# Nanobody mutations against a Moraxella DUF2147 domain-containing protein

The target, a DUF2147 domain-containing protein from Moraxella: MRLMTKFIAATAGLTLASMAFAADPIVGNWQMSENGQPKAVVKITESGGKFSGVVISGQTEKAKQYVGKTVILNAENLGGGKYKGKAKDPRWGIIPAVNADITLNGNKLTLKTLKGSQVLTRK

The starting nanobody, numbered sequentially rather than by an antibody scheme: EVQLVESGGGLVQPGGSLTLSCAASGFTVSTADMAWYRQAPGKKRELVAFIFDNDNRGYMDSVKGRFTISRDNAKNSVYLQMNSLRAEDTAVYYCAASLPATGESSWGQGTLVTVSS

Every structure here is predicted, and every effect reflects a computed score for the interface that no experiment has confirmed.

## CDR1 and the target's Ile94–Ile95 loop

The first mutant combines Asp33→Asn and Ala35→Val in CDR1 with Ala96→Leu in CDR3, and it is predicted to bind worse than the starting design. Asp33 lies against target Ile95 and forms a salt bridge with target Lys115. Asparagine has nearly the same shape but no charge, so it keeps the packing and loses the bridge. Val35 gains contact with target Ile94 and Ile95, Leu96 stays on Ile94, and framework Tyr37 trades its hydrogen bond to the Ile94 backbone for packing. The lost polar interactions probably outweigh the added hydrophobic contact. The starting design remains the current lead.

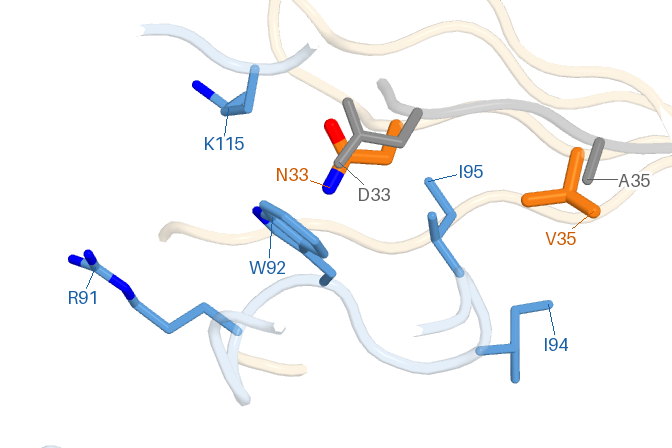
Asp33→Asn and Ala35→Val near target Ile94, Ile95 and Lys115, with old side chains in gray, new ones in orange and target residues in blue. Dashes in these pictures mark polar contacts in a single prediction; only those that persist from model to model count as bonds in the text.

With Asn56→Leu in CDR2 and Ser98→Ile in CDR3, computed binding goes down sharply. Both original side chains hydrogen-bond to the target's backbone, Asn56 at Leu114 and Ser98 at Trp92, and hydrocarbon side chains can make neither bond. The mutant cannot be placed reliably on the target, so its contacts are unknown and neither mutation can be singled out.

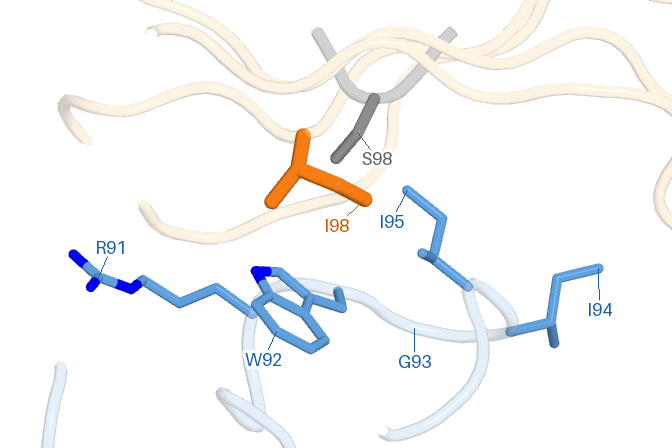
Ser98→Ile beside the target stretch from Arg91 to Ile95.

Ser98→Val and Pro100→Ile, both in CDR3, come next, and predicted binding is improved. The binder's Val98 gives up serine's hydrogen bond and instead rests against target Trp92 and Ile94, nonpolar neighbors that plausibly suit a compact, branched side chain. Ile100 grazes target Lys115, where proline made no lasting contact, and binder Thr102 gains a backbone hydrogen bond to target Lys62. The two mutations share the credit, and both enter the current lead.

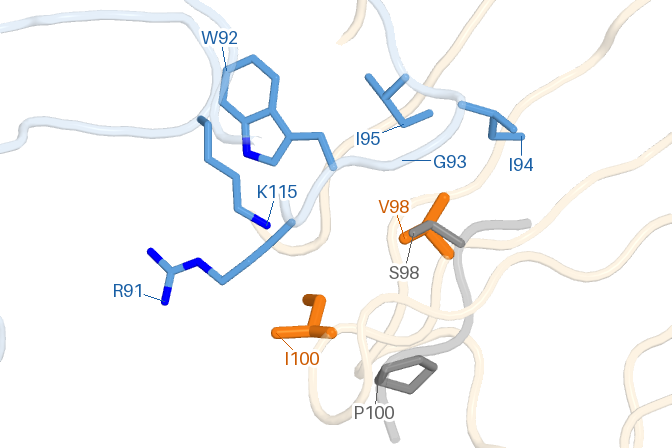
Ser98→Val and Pro100→Ile with target Trp92, Ile94 and Lys115.

## CDR2 and the surface around target Leu114 and Lys115

A mutant carrying Asn56→Val and Gly58→Trp in CDR2, plus Ala96→Phe in CDR3, is far inferior to the current lead by the score. No dependable binding mode emerges. Valine cannot reproduce the hydrogen bond from Asn56 to target Leu114. Gly58 and Ala96 only brush target Leu114 and Ile94, respectively, but light contact need not mean spare room, and large rings there may crowd the interface.

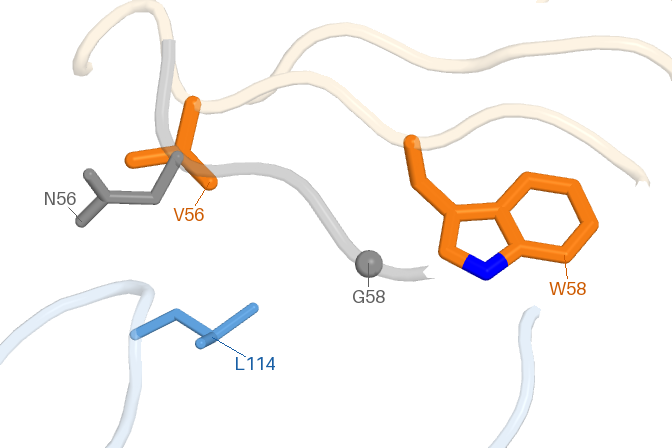
Asn56→Val and Gly58→Trp next to target Leu114.

Asp33→Val, Asn54→Leu and Val98→Met alter all three CDRs, and predicted binding is greatly reduced. In the current lead, Asp33 pairs with the charge of target Lys115, while Asn54 hydrogen-bonds to the backbone of target Leu114 and Lys115. Their nonpolar replacements can do neither. Methionine also puts a long, flexible chain where valine fits against target Trp92 and Ile94. The modelled complex is too uncertain to show which change matters most.

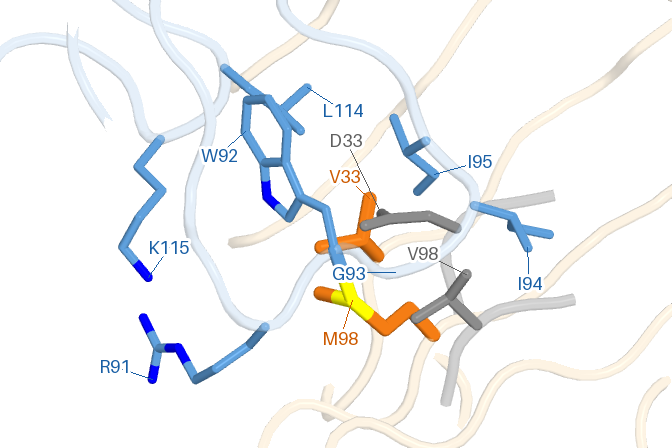
Val98→Met and Asp33→Val among target Trp92, Ile94, Ile95 and Lys115.

When Met34→Tyr in CDR1 accompanies Phe52→Trp in CDR2, computed binding goes down. Phe52 is central to the interface, touching the target's Trp92, Ile95, Val98, Leu114 and Lys115. Tryptophan keeps all these partners, but binder Phe50 loses target Leu114 and binder Val98 loses target Trp92. The larger ring may push the surfaces apart. Tyr34, which loses methionine's faint contact with target Ile95, could also be responsible.

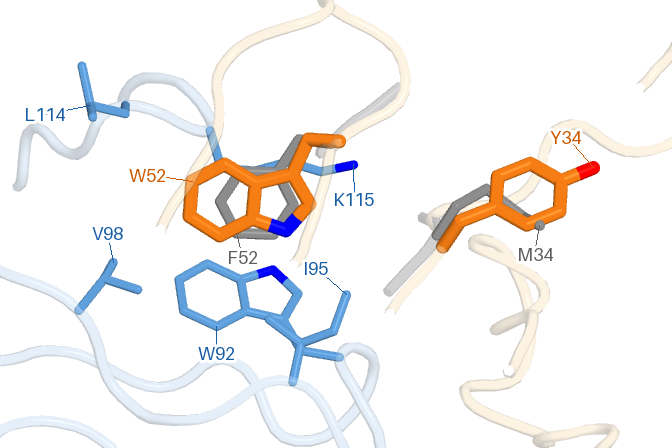
Phe52→Trp and Met34→Tyr with the target's Trp92, Ile95, Val98, Leu114 and Lys115.

Pairing Phe50→Pro in CDR2 with Ser105→Asp in CDR3 gives a mutant predicted to bind much worse, with no trustworthy position on the target. Phe50 covers the target's Ile95, Pro96, Val98 and Leu114. Proline cannot span that patch and, lacking a backbone NH, may disturb the local fold. Aspartate brings a charge to a site near target Gly93 and Ile94, neither of which can balance it.

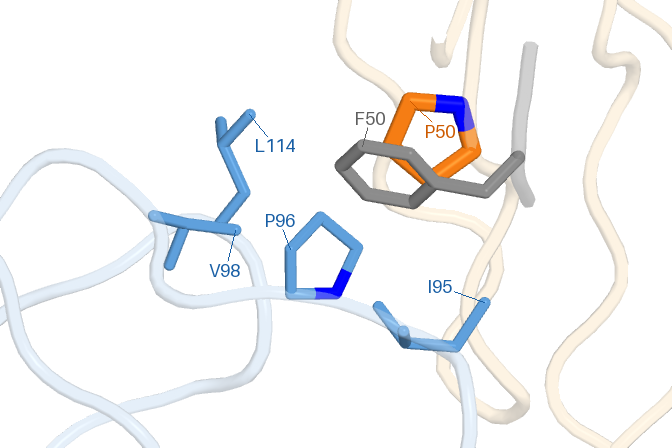
Phe50→Pro facing the target's Ile95, Pro96, Val98 and Leu114.

Phe50→His, Phe52→Asp and Gly58→Asp all fall within CDR2, and computed binding drops steeply. The prediction does not settle on a complex, so the explanation rests on the old contacts. Both phenylalanines cover largely nonpolar surface around target Ile95 and Leu114, with Gly58 at its edge. Polar replacements, especially aspartates, would probably pay heavily to shed their water there.

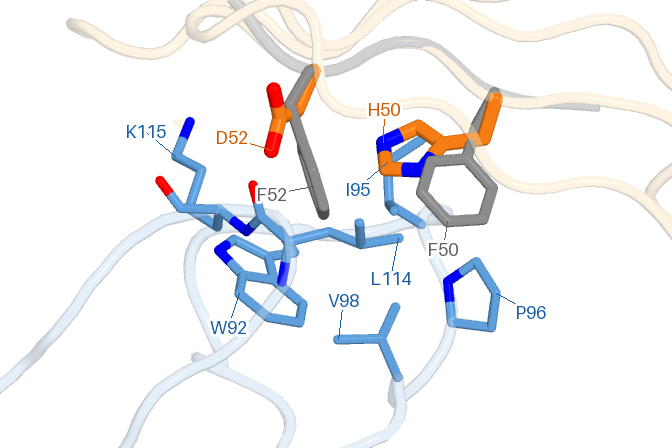
Phe52→Asp and Phe50→His, laid onto the earlier design's pose, near target Trp92, Ile95, Pro96 and Leu114.

The next mutant has Phe50→Val and Phe52→Tyr, along with Thr102→Asp in CDR3. By the score, it is far inferior. Val50 retains only a glancing contact with target Ile95, and Tyr52 keeps target Leu114 and Lys115 but loses the target's Trp92, Ile95 and Val98. Asp102 lacks the backbone hydrogen bond to target Lys62, and binder Asn56 stops packing against Leu114. Binder Val98 does gain target Ile95, but even these fairly conservative CDR2 replacements appear to undo much of the central packing.

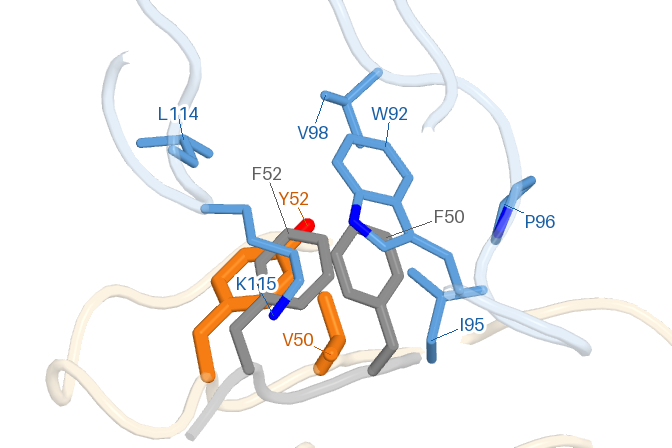
Phe52→Tyr and Phe50→Val with the target's Trp92, Ile95, Val98, Leu114 and Lys115.

## The rim near target Lys62 and Arg91

With Arg57→Ser in CDR2 and Leu99→Asp and Ala101→Glu in CDR3, computed binding goes up. Ser57 skims target Leu114, as arginine did. Leu99 and Ala101 had no consistent partners, whereas Asp99 just reaches target Arg91 and Glu101 just reaches target Lys62 and Arg91. Binder Val98 adds packing against target Ile95, while Thr102 loses its hydrogen bond to Lys62. Each mutation makes the binder more negative, which may suit these basic target residues, although no new salt bridge appears. All three are carried into the current lead.

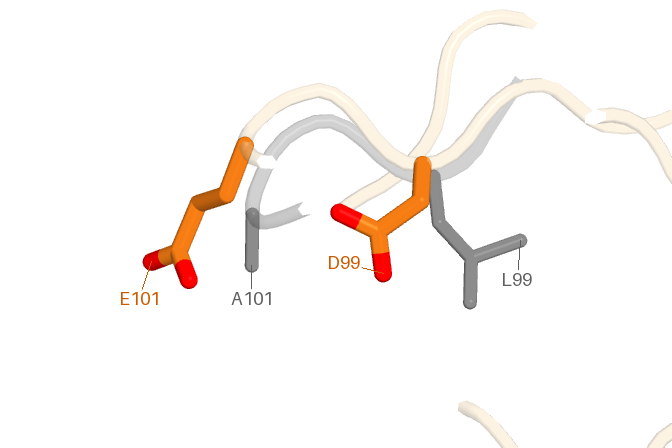
Ala101→Glu and Leu99→Asp, with no target residue close enough to be drawn.

Ala35→Val returns, now with Glu101→Tyr, and predicted binding is essentially unchanged. Val35 again lies against target Ile94 and Ile95, while binder Phe52 loses the target's Val98. Tyr101 stays in light contact with target Arg91 but not Lys62. Unless the two effects cancel, neither extra bulk at 35 nor the charge at 101 matters much. The current lead keeps Ala35 and Glu101.

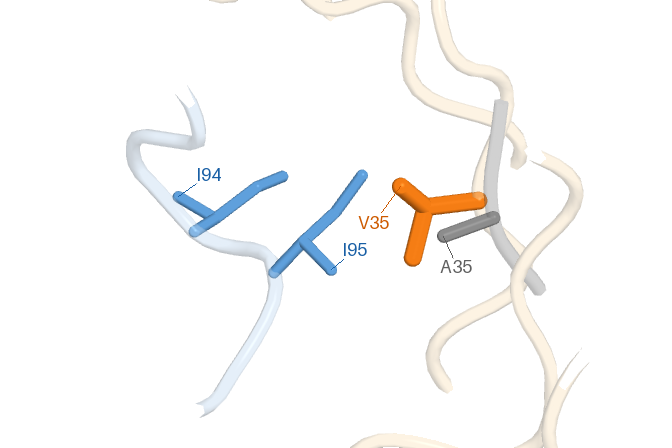
Ala35→Val beside target Ile94 and Ile95.

## CDR2 from Phe52 to Asn56

Phe52→Ile together with Asp53→Gln is predicted to bind far worse, and the complex is poorly defined. Isoleucine is hydrophobic but lacks the broad, flat ring that reaches from target Trp92 to Leu114. Asp53, like Asp33, forms a salt bridge with target Lys115, which neutral glutamine cannot keep. Either loss could account for the result.

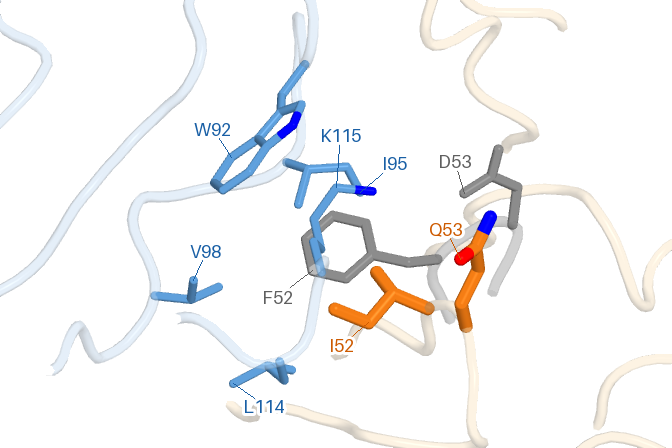
Phe52→Ile and Asp53→Gln near target Trp92, Leu114 and Lys115.

For Phe52→Gln, Asp53→Gln and Glu101→Trp, predicted binding is strongly reduced, again without a credible arrangement of the two proteins. The charge facing target Lys115 is removed as before, and a polar amide now replaces the central ring. Since position 101 accepted tyrosine with little net effect, the CDR2 mutations are the likelier cause.

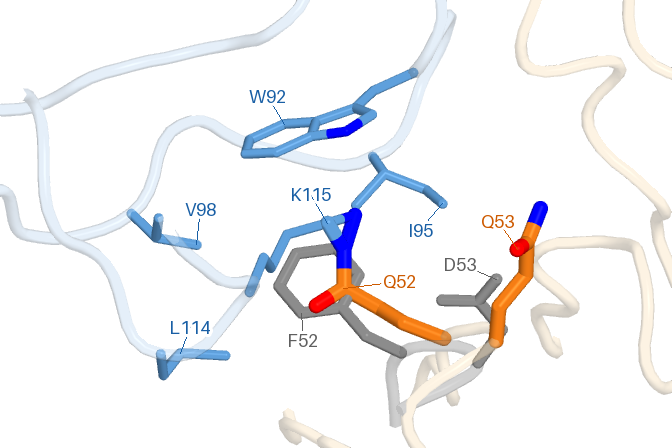
Phe52→Gln and Asp53→Gln with target Trp92, Ile95, Leu114 and Lys115.

Asn56→Ile is combined with Ser105→Leu in CDR3, and computed binding falls a long way. In the current lead, Asn56 both packs against target Leu114 and hydrogen-bonds to its backbone, while Ser105 sits on target Ile94. The mutant's own contacts are too uncertain to read. Leucine, valine and isoleucine at 56 have now all accompanied large losses, which suggests that the amide's hydrogen bond matters, though none was tested alone.

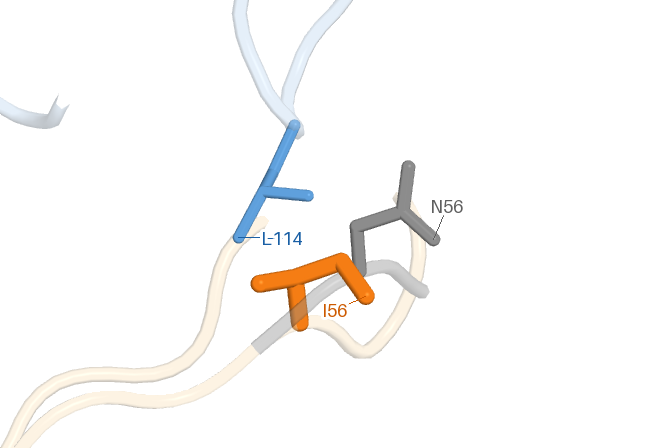
Asn56→Ile next to target Leu114.

## Outlying loop positions and the CDR3 face

Thr31→Asp in CDR1 and Asp99→Glu in CDR3 leave predicted binding about where it was. Neither residue at 31 engages the target, and glutamate at 99 keeps both the charge and the marginal contact with target Arg91. The interface seems indifferent to these changes, and neither is kept.

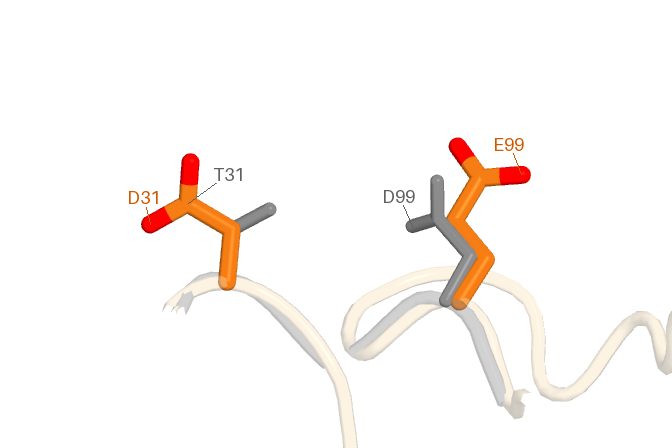
Asp99→Glu and Thr31→Asp, with no target residue within drawing range.

The mutant with Val29→Ile in CDR1, Asp55→Gly in CDR2 and Ser105→Thr in CDR3 is superior by the score. Positions 29 and 55 make no regular contact with the target before or after, and Thr105 lies against target Ile94 as serine did, so the contacts do not explain the gain. Threonine's extra methyl group may fit more snugly, or glycine may relax the CDR2 turn. All three mutations join the current lead.

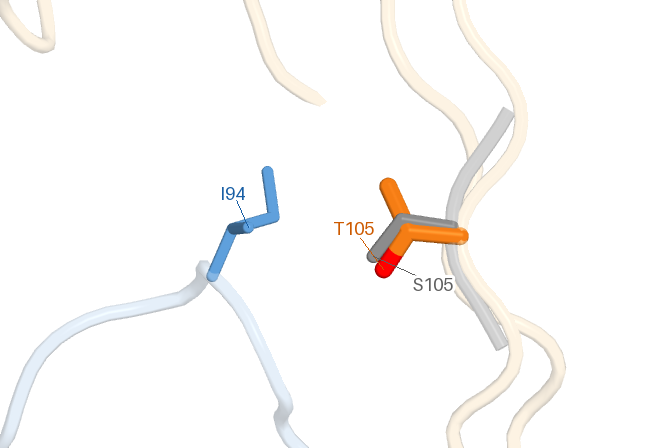
Ser105→Thr beside target Ile94.

Thr31→Asp and Asp99→Glu are tried again on this new background, and computed binding holds roughly level. As before, position 31 finds no partner and position 99 only grazes target Arg91. Adding negative charge away from the contact surface apparently brings little, and the current lead stays as it is.

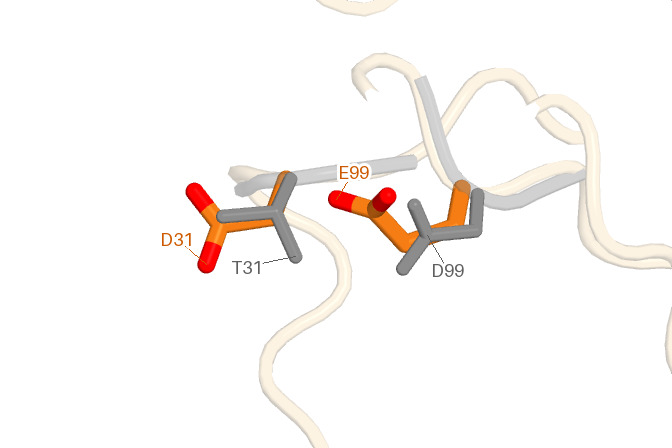
Asp99→Glu and Thr31→Asp, shown without target residues because none is near enough.

With Ser57→Ile in CDR2 and Val98→Phe and Ile100→Trp in CDR3, the nanobody is predicted to bind much worse. Position 57 still only skims target Leu114. Binder Val98 nestles among target Trp92, Ile94 and Ile95, whereas Phe98 keeps only Ile94 of these and reaches target Arg91. Trp100 now packs against target Arg91, Trp92 and Lys115, but binder Phe50 loses target Pro96. The large rings seem to gain contact at the rim at the expense of the central fit, and the mutant is set aside.

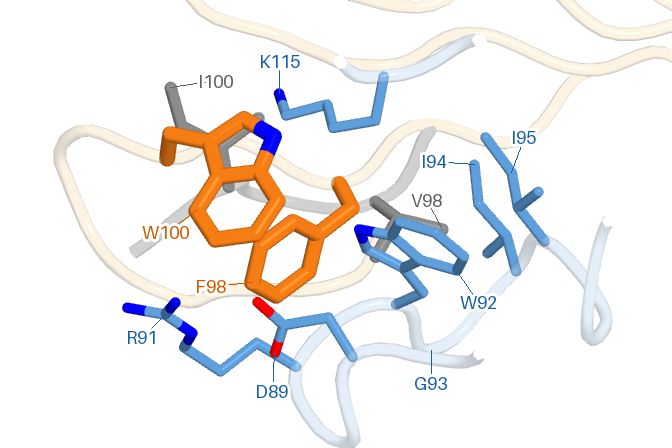
Val98→Phe and Ile100→Trp among target Arg91, Trp92, Ile94, Ile95 and Lys115.

## The interface as a whole

The best design overall carries Val29→Ile, Asp55→Gly, Arg57→Ser, Ser98→Val, Leu99→Asp, Pro100→Ile, Ala101→Glu and Ser105→Thr. It is predicted to bind far better than the starting nanobody, and its interface is modelled with confidence.

Its sequence: EVQLVESGGGLVQPGGSLTLSCAASGFTISTADMAWYRQAPGKKRELVAFIFDNGNSGYMDSVKGRFTISRDNAKNSVYLQMNSLRAEDTAVYYCAAVDIETGETSWGQGTLVTVSS

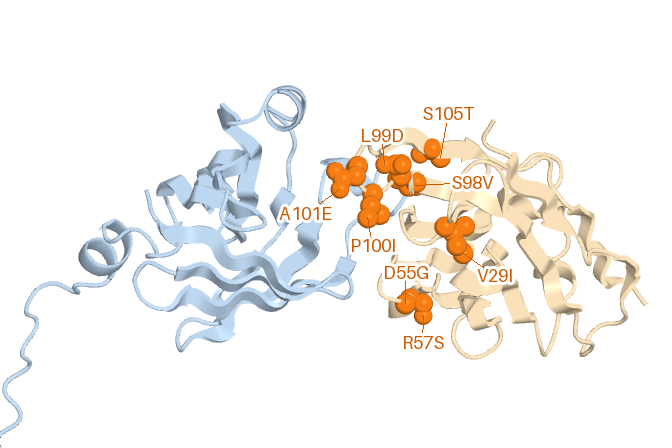
The whole final complex, with the target in pale blue, the binder in pale orange and the side chains that differ from the start as orange spheres.

The predictions favor a binder that fits closely around the target's hydrophobic loop from Trp92 to Pro96. Phenylalanines at binder positions 50 and 52 form the center, with Phe52 also reaching target Leu114 and Lys115. Framework Tyr37 and Trp107 meet target Ile94, Tyr37 adding a hydrogen bond to its backbone, and framework Leu47 covers target Pro96. Compact side chains, valine at binder position 98 and threonine at 105, complete this packing, though each arrived with other mutations.

Around target Leu114 and Lys115, the predictions favor specific polar partners: binder Asp33 and Asp53 for the lysine's charge, and Asn54 and Asn56 for the backbone. A more negative rim facing target Lys62 and Arg91 may help, though binder positions 99 and 101 appear to tolerate some variation.

The changes to avoid, judging from mutants that each combine mutations, are neutralizing Asp33 or Asp53, making Asn54 or Asn56 hydrophobic, replacing either central phenylalanine even with another aromatic residue, and crowding positions 98 and 100 with large rings. Predicted binding improves when the binder's central contacts are preserved and the residues around them are adjusted.